# Mutating a minibinder against an actinomycete aminotransferase-fold enzyme

The target is a pyridoxal phosphate-dependent enzyme of the aminotransferase class I/II fold from Actinomycetes, possibly a single domain of it. Its site is mostly an alanine-rich helical surface, with adjoining loops and strands.

Target sequence: PLPYHLSVIAQAAAAAALRHADETLASVALLAEERKRVTAGLESLGYDVLPSEANFVLYGPFVDAPRAWRRYLDAGVLIRDVGIPGRLRATIGLESENDRLLQVSAELAGTEITTTRERR

The binder has 73 residues in four helices and starts as: SEQEELERRLGEVFKRALVKQKPKAKGNPDEIYERILNAKSAKEVFETLEEILGSKSAARNVQLAVGDFLKEN

Folding the sequences together gives this model.
Amino acid sequence: PLPYHLSVIAQAAAAAALRHADETLASVALLAEERKRVTAGLESLGYDVLPSEANFVLYGPFVDAPRAWRRYLDAGVLIRDVGIPGRLRATIGLESENDRLLQVSAELAGTEITTTRERR
Amino acid sequence: SEQEELERRLGEVFKRALVKQKPKAKGNPDEIYERILNAKSAKEVFETLEEILGSKSAARNVQLAVGDFLKEN
């Protein structure tokens, strides 16, 4: 049942997306540019970023990922702790959402991430 | 024929992406079909898909898969 109807809906979506191809490409280009911008921003703040999925980034290393997660939550930034030690997962969103992510990440970088510059 | 093949391939991209997101099977399929077919913007297409997927994140995954295809073709 679902797969049968889904094929017809998928074809309608393809036809419509092609009718509006310029807008479709523009919106995806913005998402891709935002992923690139967020990655570069986090790296410039000292985070290590693993490009692993299309709509999010995995980054760290955090000294205490659950504590960092709570600081993001307190600042209104919803990210995920996916059970990878020292890492958090941020979904790439709209420009303003990504700006907020970067702003909070900059605040956390001073105290929450493990520096690789010196480990003695 | 080339345009028809591009549309068919894009339809397969949409189908694969939608199946992966486990759509909620809510709403009238005929109404959803018409809303998508008659969409006045790409935004309307993906907002309608968001409705059946129940998640902005799921809809963005579909949008990115579509964009990857269009970028390649």
């Amino acid at each position: 049942p679902l797969p049968y109807h889904l094929s017809v809906i998928a074809q309608a979506a393809a036809a419509a997306a092609l009718r509006h191809a310029d807008e479709t490409l523009a919106s995806v280009a913005l998402l891709a540019e935002e992923r690139k911008r967020v990655t570069a921003g986090l790296e410039s703040l000292g985070y290590d970023v693993l490009p692993s999925e299309a709509n999010f980034v995995l980054y760290g290393p955090f000294v205490d990922a659950p504590r960092a997660w709570r600081r993001y939550l307190d600042a209104g930034v919803l990210i995920r702790d996916v059970g990878i030690p020292g890492r958090l997962r941020a979904t790439i969103g709209l420009e303003s959402e990504n700006d907020r992510l970067l702003q909070v990440s900059a605040e956390l970088a001073g105290t929450e991430i493990t520096t690789t510059r010196e480990r003695r | 024929s080339e345009q028809e093949e591009l549309e068919r391939r894009l339809g397969e991209v949409f189908k694969r992406a939608l199946v992966k997101q486990k759509p909620k099977a809510k709403g009238n399929p005929d109404e959803i079909y018409e809303r998508i077919l008659n969409a006045k913007s790409a935004k309307e297409v993906f907002e309608t898909l968001e409705e059946i997927l129940g998640s902005k994140s799921a809809a963005r995954n579909v949008q990115l898969a579509v964009g990857d295809f269009l970028k390649e073709n």

Every structure and effect described here is computed, with nothing measured in a lab. Each candidate is made from the incumbent, the best design so far, and compared with it.

1. When you put phenylalanine 14 to tryptophan and lysine 15 to valine into the binder, predicted affinity falls sharply. In helix 1, Phe14 lies against target Ala10, Ala13, Ala14 and Ala17, while Lys15 hydrogen-bonds to target Ser7. The candidate cannot be placed reliably, so crowding by the larger ring and loss of that bond are only possible causes.

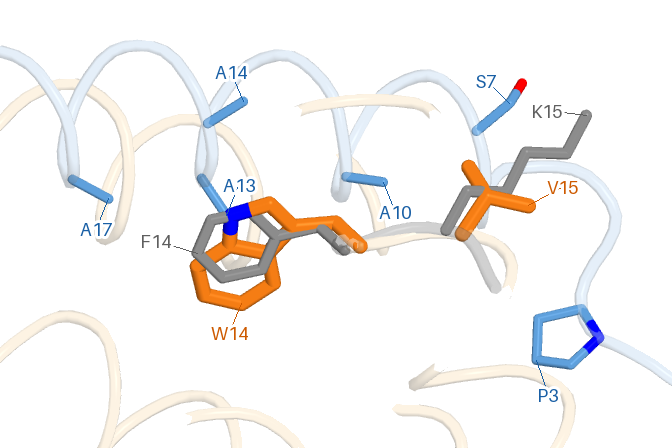
Phenylalanine 14 to tryptophan and lysine 15 to valine, with old side chains gray, new ones orange, and target residues including Ser7, Ala10 and Ala14 blue. Dashes in these pictures mark polar contacts in a single prediction; the discussion ignores those that don't recur across predictions.

2. Under isoleucine 36 to leucine, alanine 39 to leucine and leucine 64 to arginine, the modelled interface becomes weaker. Originally, Ile36 touches target Ala12 and Ala13, Ala39 makes backbone hydrogen bonds to target Arg19 and His20, and Leu64 meets target Leu31 and Asn55. The new arrangement is uncertain, but Arg64 may be repelled by nearby target Arg35.

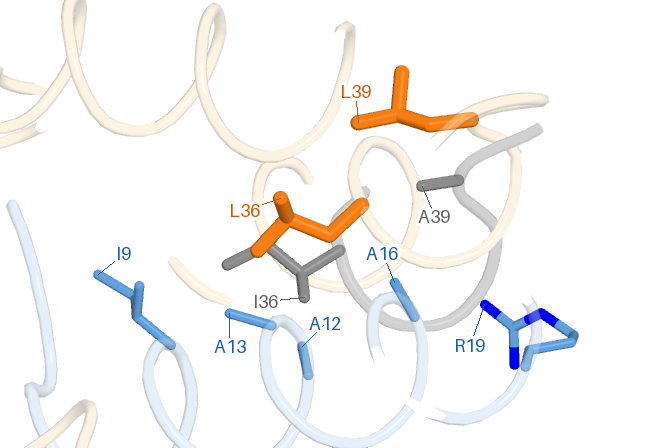
Isoleucine 36 to leucine and alanine 39 to leucine, near target Ala12, Ala13 and Arg19.

3. The binder is modified through phenylalanine 14 to glutamate, leucine 18 to valine and arginine 60 to methionine, and its predicted affinity drops steeply. No dependable pose emerges. Burying a charge against the target's alanines is probably costly, and Val18 may fall short of target Leu6, which Leu18 reaches.

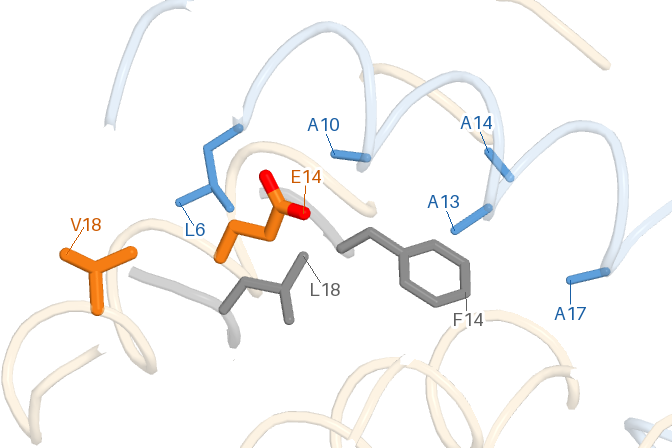
Phenylalanine 14 to glutamate and leucine 18 to valine, laid onto the incumbent's pose beside target Leu6, Ala10 and Ala14.

4. Introducing arginine 8 to glycine and isoleucine 32 to tyrosine leaves predicted binding about the same. Binder position 8 only grazes target Gln11 either way. Tyr32 has less contact with target Ile9 than Ile32 does, suggesting some tolerance here. Neither mutation is kept.

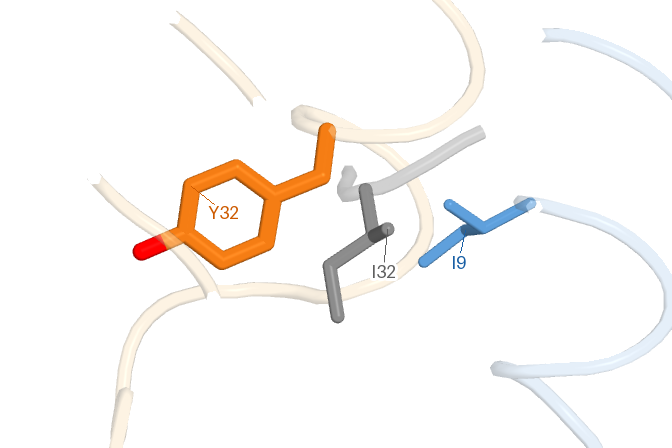
Isoleucine 32 to tyrosine, beside target Ile9.

5. When you put in glycine 11 to alanine, serine 57 to aspartate and glycine 67 to tyrosine, predicted affinity roughly holds. Ala11 settles against target Gln11, and Asp57 reaches target Asn55 and Thr91. Where Gly67 skims target Val28, Tyr67 covers target Leu25, Val28, Ala29 and Ala32. The added contacts bring no clear benefit, and the incumbent stays.

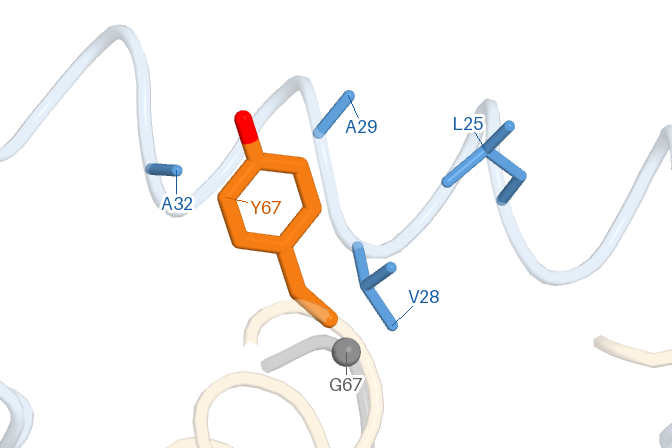
Glycine 67 to tyrosine, with target Leu25, Val28, Ala29 and Ala32.

6. Under proline 29 to lysine, lysine 40 to glutamate and serine 57 to aspartate, the computed interface is about as strong as before. Binder positions 29 and 40 keep their respective target neighbours, His5 and His20. Asp57 gains a hydrogen bond to target Thr91, perhaps offset by binder Lys15 losing its bond to target Ser7. Nothing carries forward.

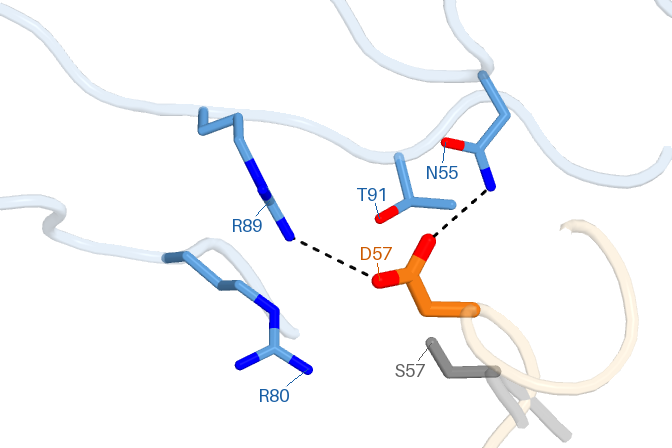
Serine 57 to aspartate, with target Asn55, Arg80, Arg89 and Thr91.

7. The binder is altered through arginine 8 to serine and alanine 25 to arginine, and its expected affinity holds steady. Ser8 remains marginal to target Gln11, while loop position 25 goes from brushing target Leu2 to resting on target Pro3. These peripheral contacts seem to matter little, and the incumbent is unchanged.

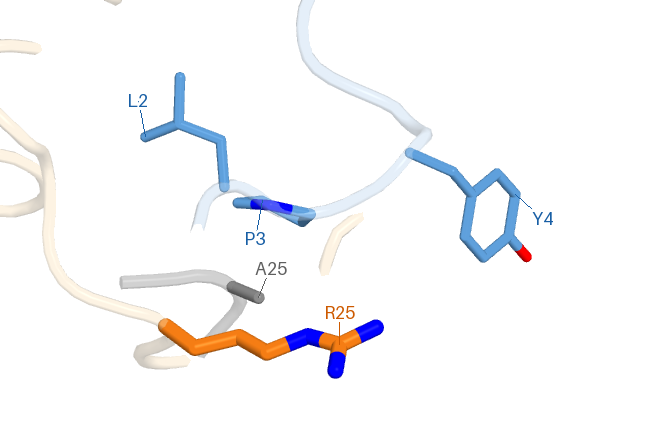
Alanine 25 to arginine, near target Leu2, Pro3 and Tyr4.

8. Introducing alanine 25 to tryptophan, alanine 39 to glutamate and glutamine 63 to arginine greatly lowers predicted binding. The incumbent's Gln63 hydrogen-bonds to target Ser27 and touches target Leu31. Arginine may fit poorly there, or Glu39 may disturb its loop's backbone bonds, but there is no trustworthy pose to distinguish the causes.

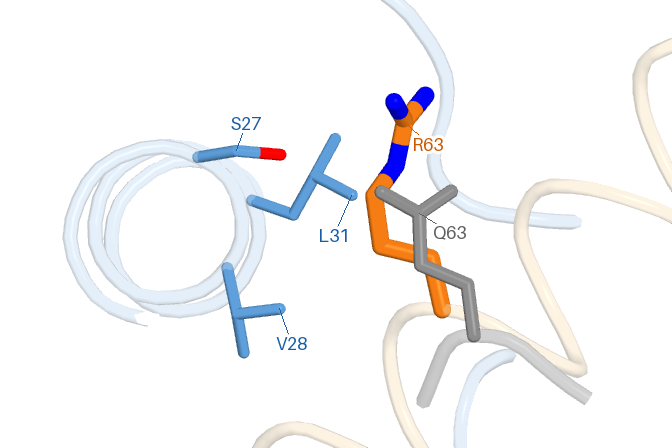
Glutamine 63 to arginine, with target Ser27, Val28 and Leu31.

9. When you put in lysine 43 to proline, leucine 49 to alanine and glutamine 63 to serine, predicted affinity falls sharply. Lys43 makes a backbone hydrogen bond to target Glu23. Proline lacks an amide hydrogen and could break that bond, while the smaller Ala49 and Ser63 could loosen packing. The new contacts are unresolved.

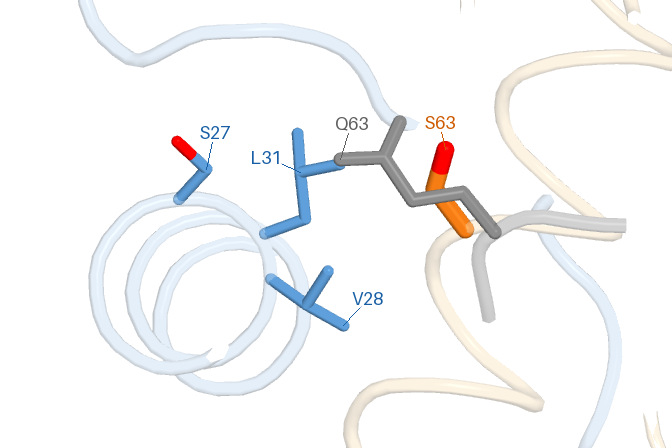
Glutamine 63 to serine, with target Ser27, Val28 and Leu31.

10. Under valine 19 to threonine and leucine 49 to isoleucine, the modelled interface is neither clearly stronger nor weaker. Binder position 19 still skims target Leu6, and position 49 shifts its faint contact from target Ile9 to Ala13. Similar sizes at the fringe plausibly explain this. The starting design remains the incumbent.

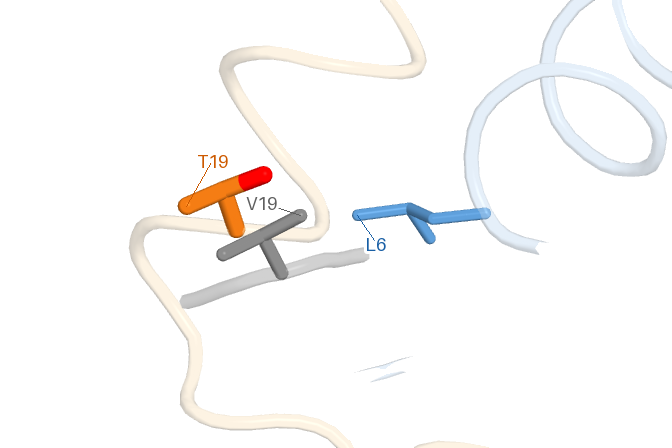
Valine 19 to threonine, beside target Leu6.

11. The binder is modified through phenylalanine 14 to isoleucine, arginine 60 to tyrosine and leucine 64 to aspartate, and its predicted affinity rises. Ile14 keeps nonpolar contact with target Ala10, Ala13 and Ala14. Whereas Arg60 hardly reaches the target, Tyr60 lies against target Leu31 and Asn55, with a backbone hydrogen bond to the latter. Asp64 trades leucine's packing for a salt bridge with target Arg35 and a hydrogen bond to target Asn55. Helix 4 thus seems better matched to this partly greasy, partly charged patch, although binder Gln63 loses its bond to target Ser27. No mutation can be credited alone, and all three enter the new incumbent.

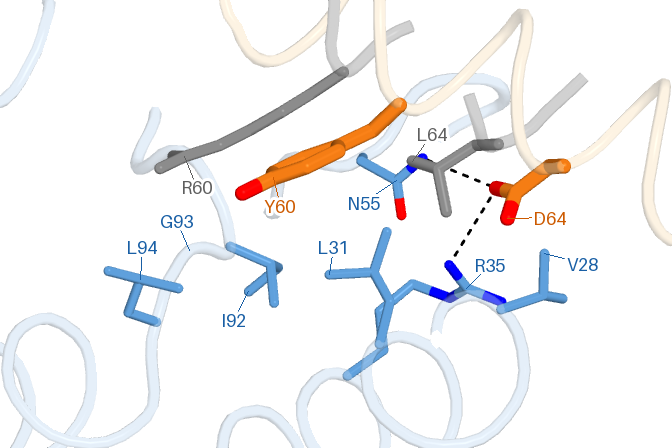
Arginine 60 to tyrosine and leucine 64 to aspartate, near target Leu31, Arg35 and Asn55.

12. Introducing alanine 42 to glycine and lysine 71 to phenylalanine lowers predicted binding. Gly42 retains the backbone bond to target Glu23 but loses alanine's packing against target Glu23 and Thr24, and may make helix 3 floppier. Phe71 engages target Leu25 less than Lys71 does. Both are discarded.

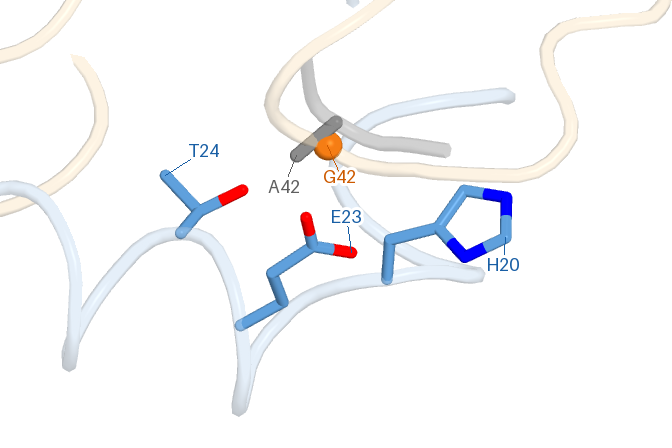
Alanine 42 to glycine, with target His20, Glu23 and Thr24.

13. When you put in phenylalanine 46 to tyrosine and serine 57 to glycine, predicted affinity rises. Tyr46 stays against target Thr24 and adds a hydrogen bond to it, while Gly57 keeps serine's light contacts. Binder Gln63 also regains its bond to target Ser27. The added hydroxyl is a plausible contributor, though untested alone. Both mutations carry forward.

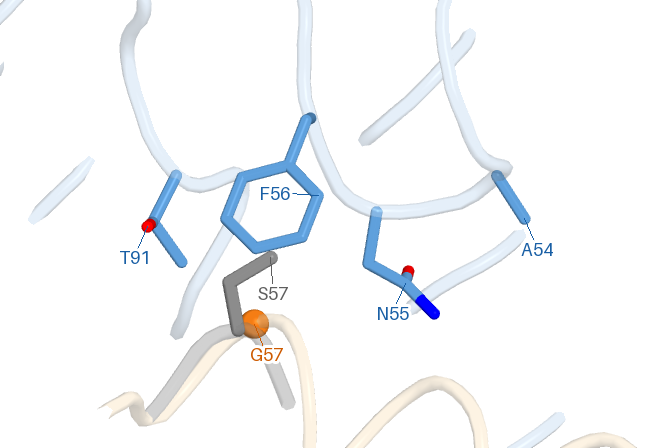
Serine 57 to glycine, with target Ala54, Asn55, Phe56 and Thr91.

14. Under aspartate 64 to serine and valine 66 to histidine, the computed interface becomes much weaker. Serine cannot replace Asp64's salt bridge with target Arg35, and histidine may be too bulky where Val66 meets target Thr24. With the candidate's placement uncertain, either could be responsible, and neither is kept.

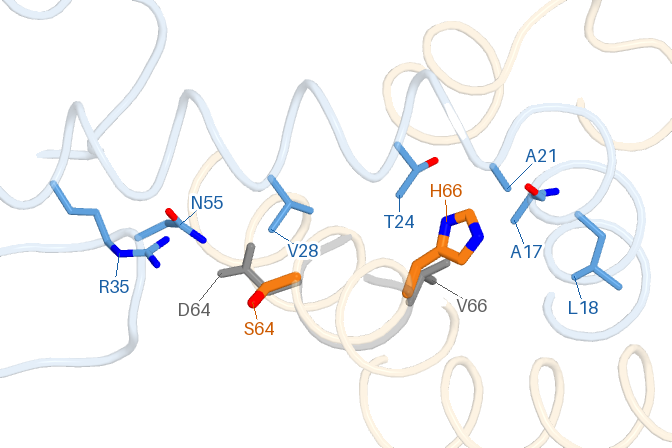
Aspartate 64 to serine and valine 66 to histidine, laid onto the incumbent's pose near target Thr24, Arg35 and Asn55.

15. The binder is changed through glutamate 12 to arginine, isoleucine 36 to valine and serine 41 to histidine, and its expected affinity rises. Arg12 newly brushes target Gln11, and the smaller Val36 still covers target Ala12 and Ala13. His41 hydrogen-bonds to target Glu23, which Ser41 scarcely reaches, and binder Val45 regains contact with target Ala13. A snugger fit and the new bond may both help. All three join the incumbent.

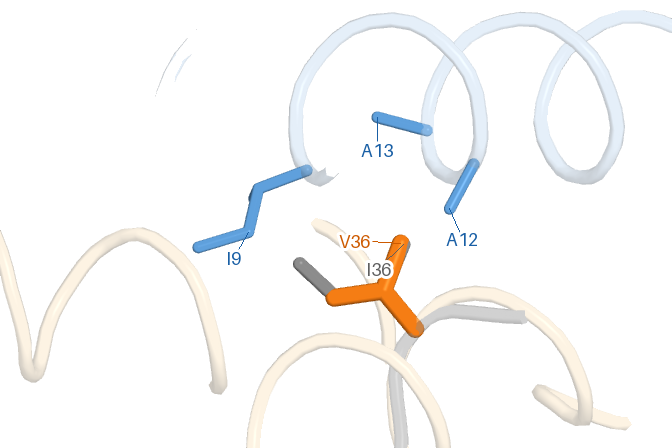
Isoleucine 36 to valine, with target Ile9, Ala12 and Ala13.

16. Introducing valine 45 to phenylalanine, tyrosine 60 to phenylalanine and leucine 70 to isoleucine greatly lowers predicted binding. Position 45 moves from target Ala13 to Ala16 and Ala17, Phe60 lacks tyrosine's contact with target Gly93, and Ile70 keeps leucine's partners. Binder Asn61 loses its hydrogen bonds to target Glu53 and Asn55. Extra bulk at 45 or the missing hydroxyl at 60 may shift helix 4. The incumbent stands.

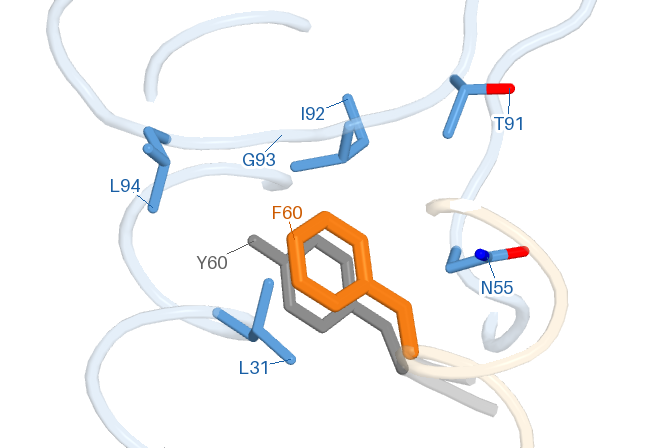
Tyrosine 60 to phenylalanine, near target Leu31, Asn55 and Gly93.

The best design is candidate 15, which includes the mutations of candidates 11 and 13. Its interface is confidently modelled and predicted to be far better than the starting one.

Final sequence: SEQEELERRLGRVIKRALVKQKPKAKGNPDEIYERVLNAKHAKEVYETLEEILGSKGAAYNVQDAVGDFLKEN

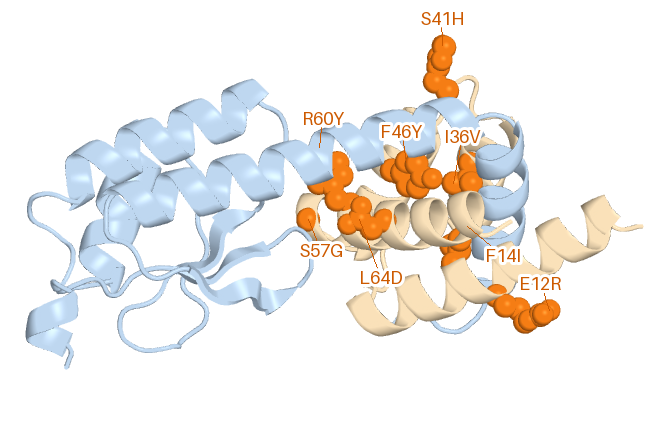
The whole final complex, with the target pale blue, the binder pale orange and side chains that differ from the start as orange spheres.

Against the target's alanine-rich helix, the predictions favor nonpolar binder side chains, mostly of moderate size: Leu10, Ile14, Leu18, Val36 and Val45. Around target Arg19 to Thr24, they favor backbone bonds from binder Leu37, Ala39 and Ala42, with hydrogen-bonding side chains at His41 and Tyr46. In helix 4, they favor tyrosine at 60 against target Leu31, a polar Asn61 for target Glu53 and Asn55, an acid at 64 facing target Arg35, and aliphatic Val66 and Leu70 over target Thr24.

The changes to avoid appear to be tryptophan or a charge at 14, larger residues at 39, 45 or 66, glycine at 42, proline at 43, and arginine or serine at 63 or 64. Each comes with other mutations, so these cautions are inferences. Extra contacts at binder positions 25, 57 and 67 bring no evident predicted gain.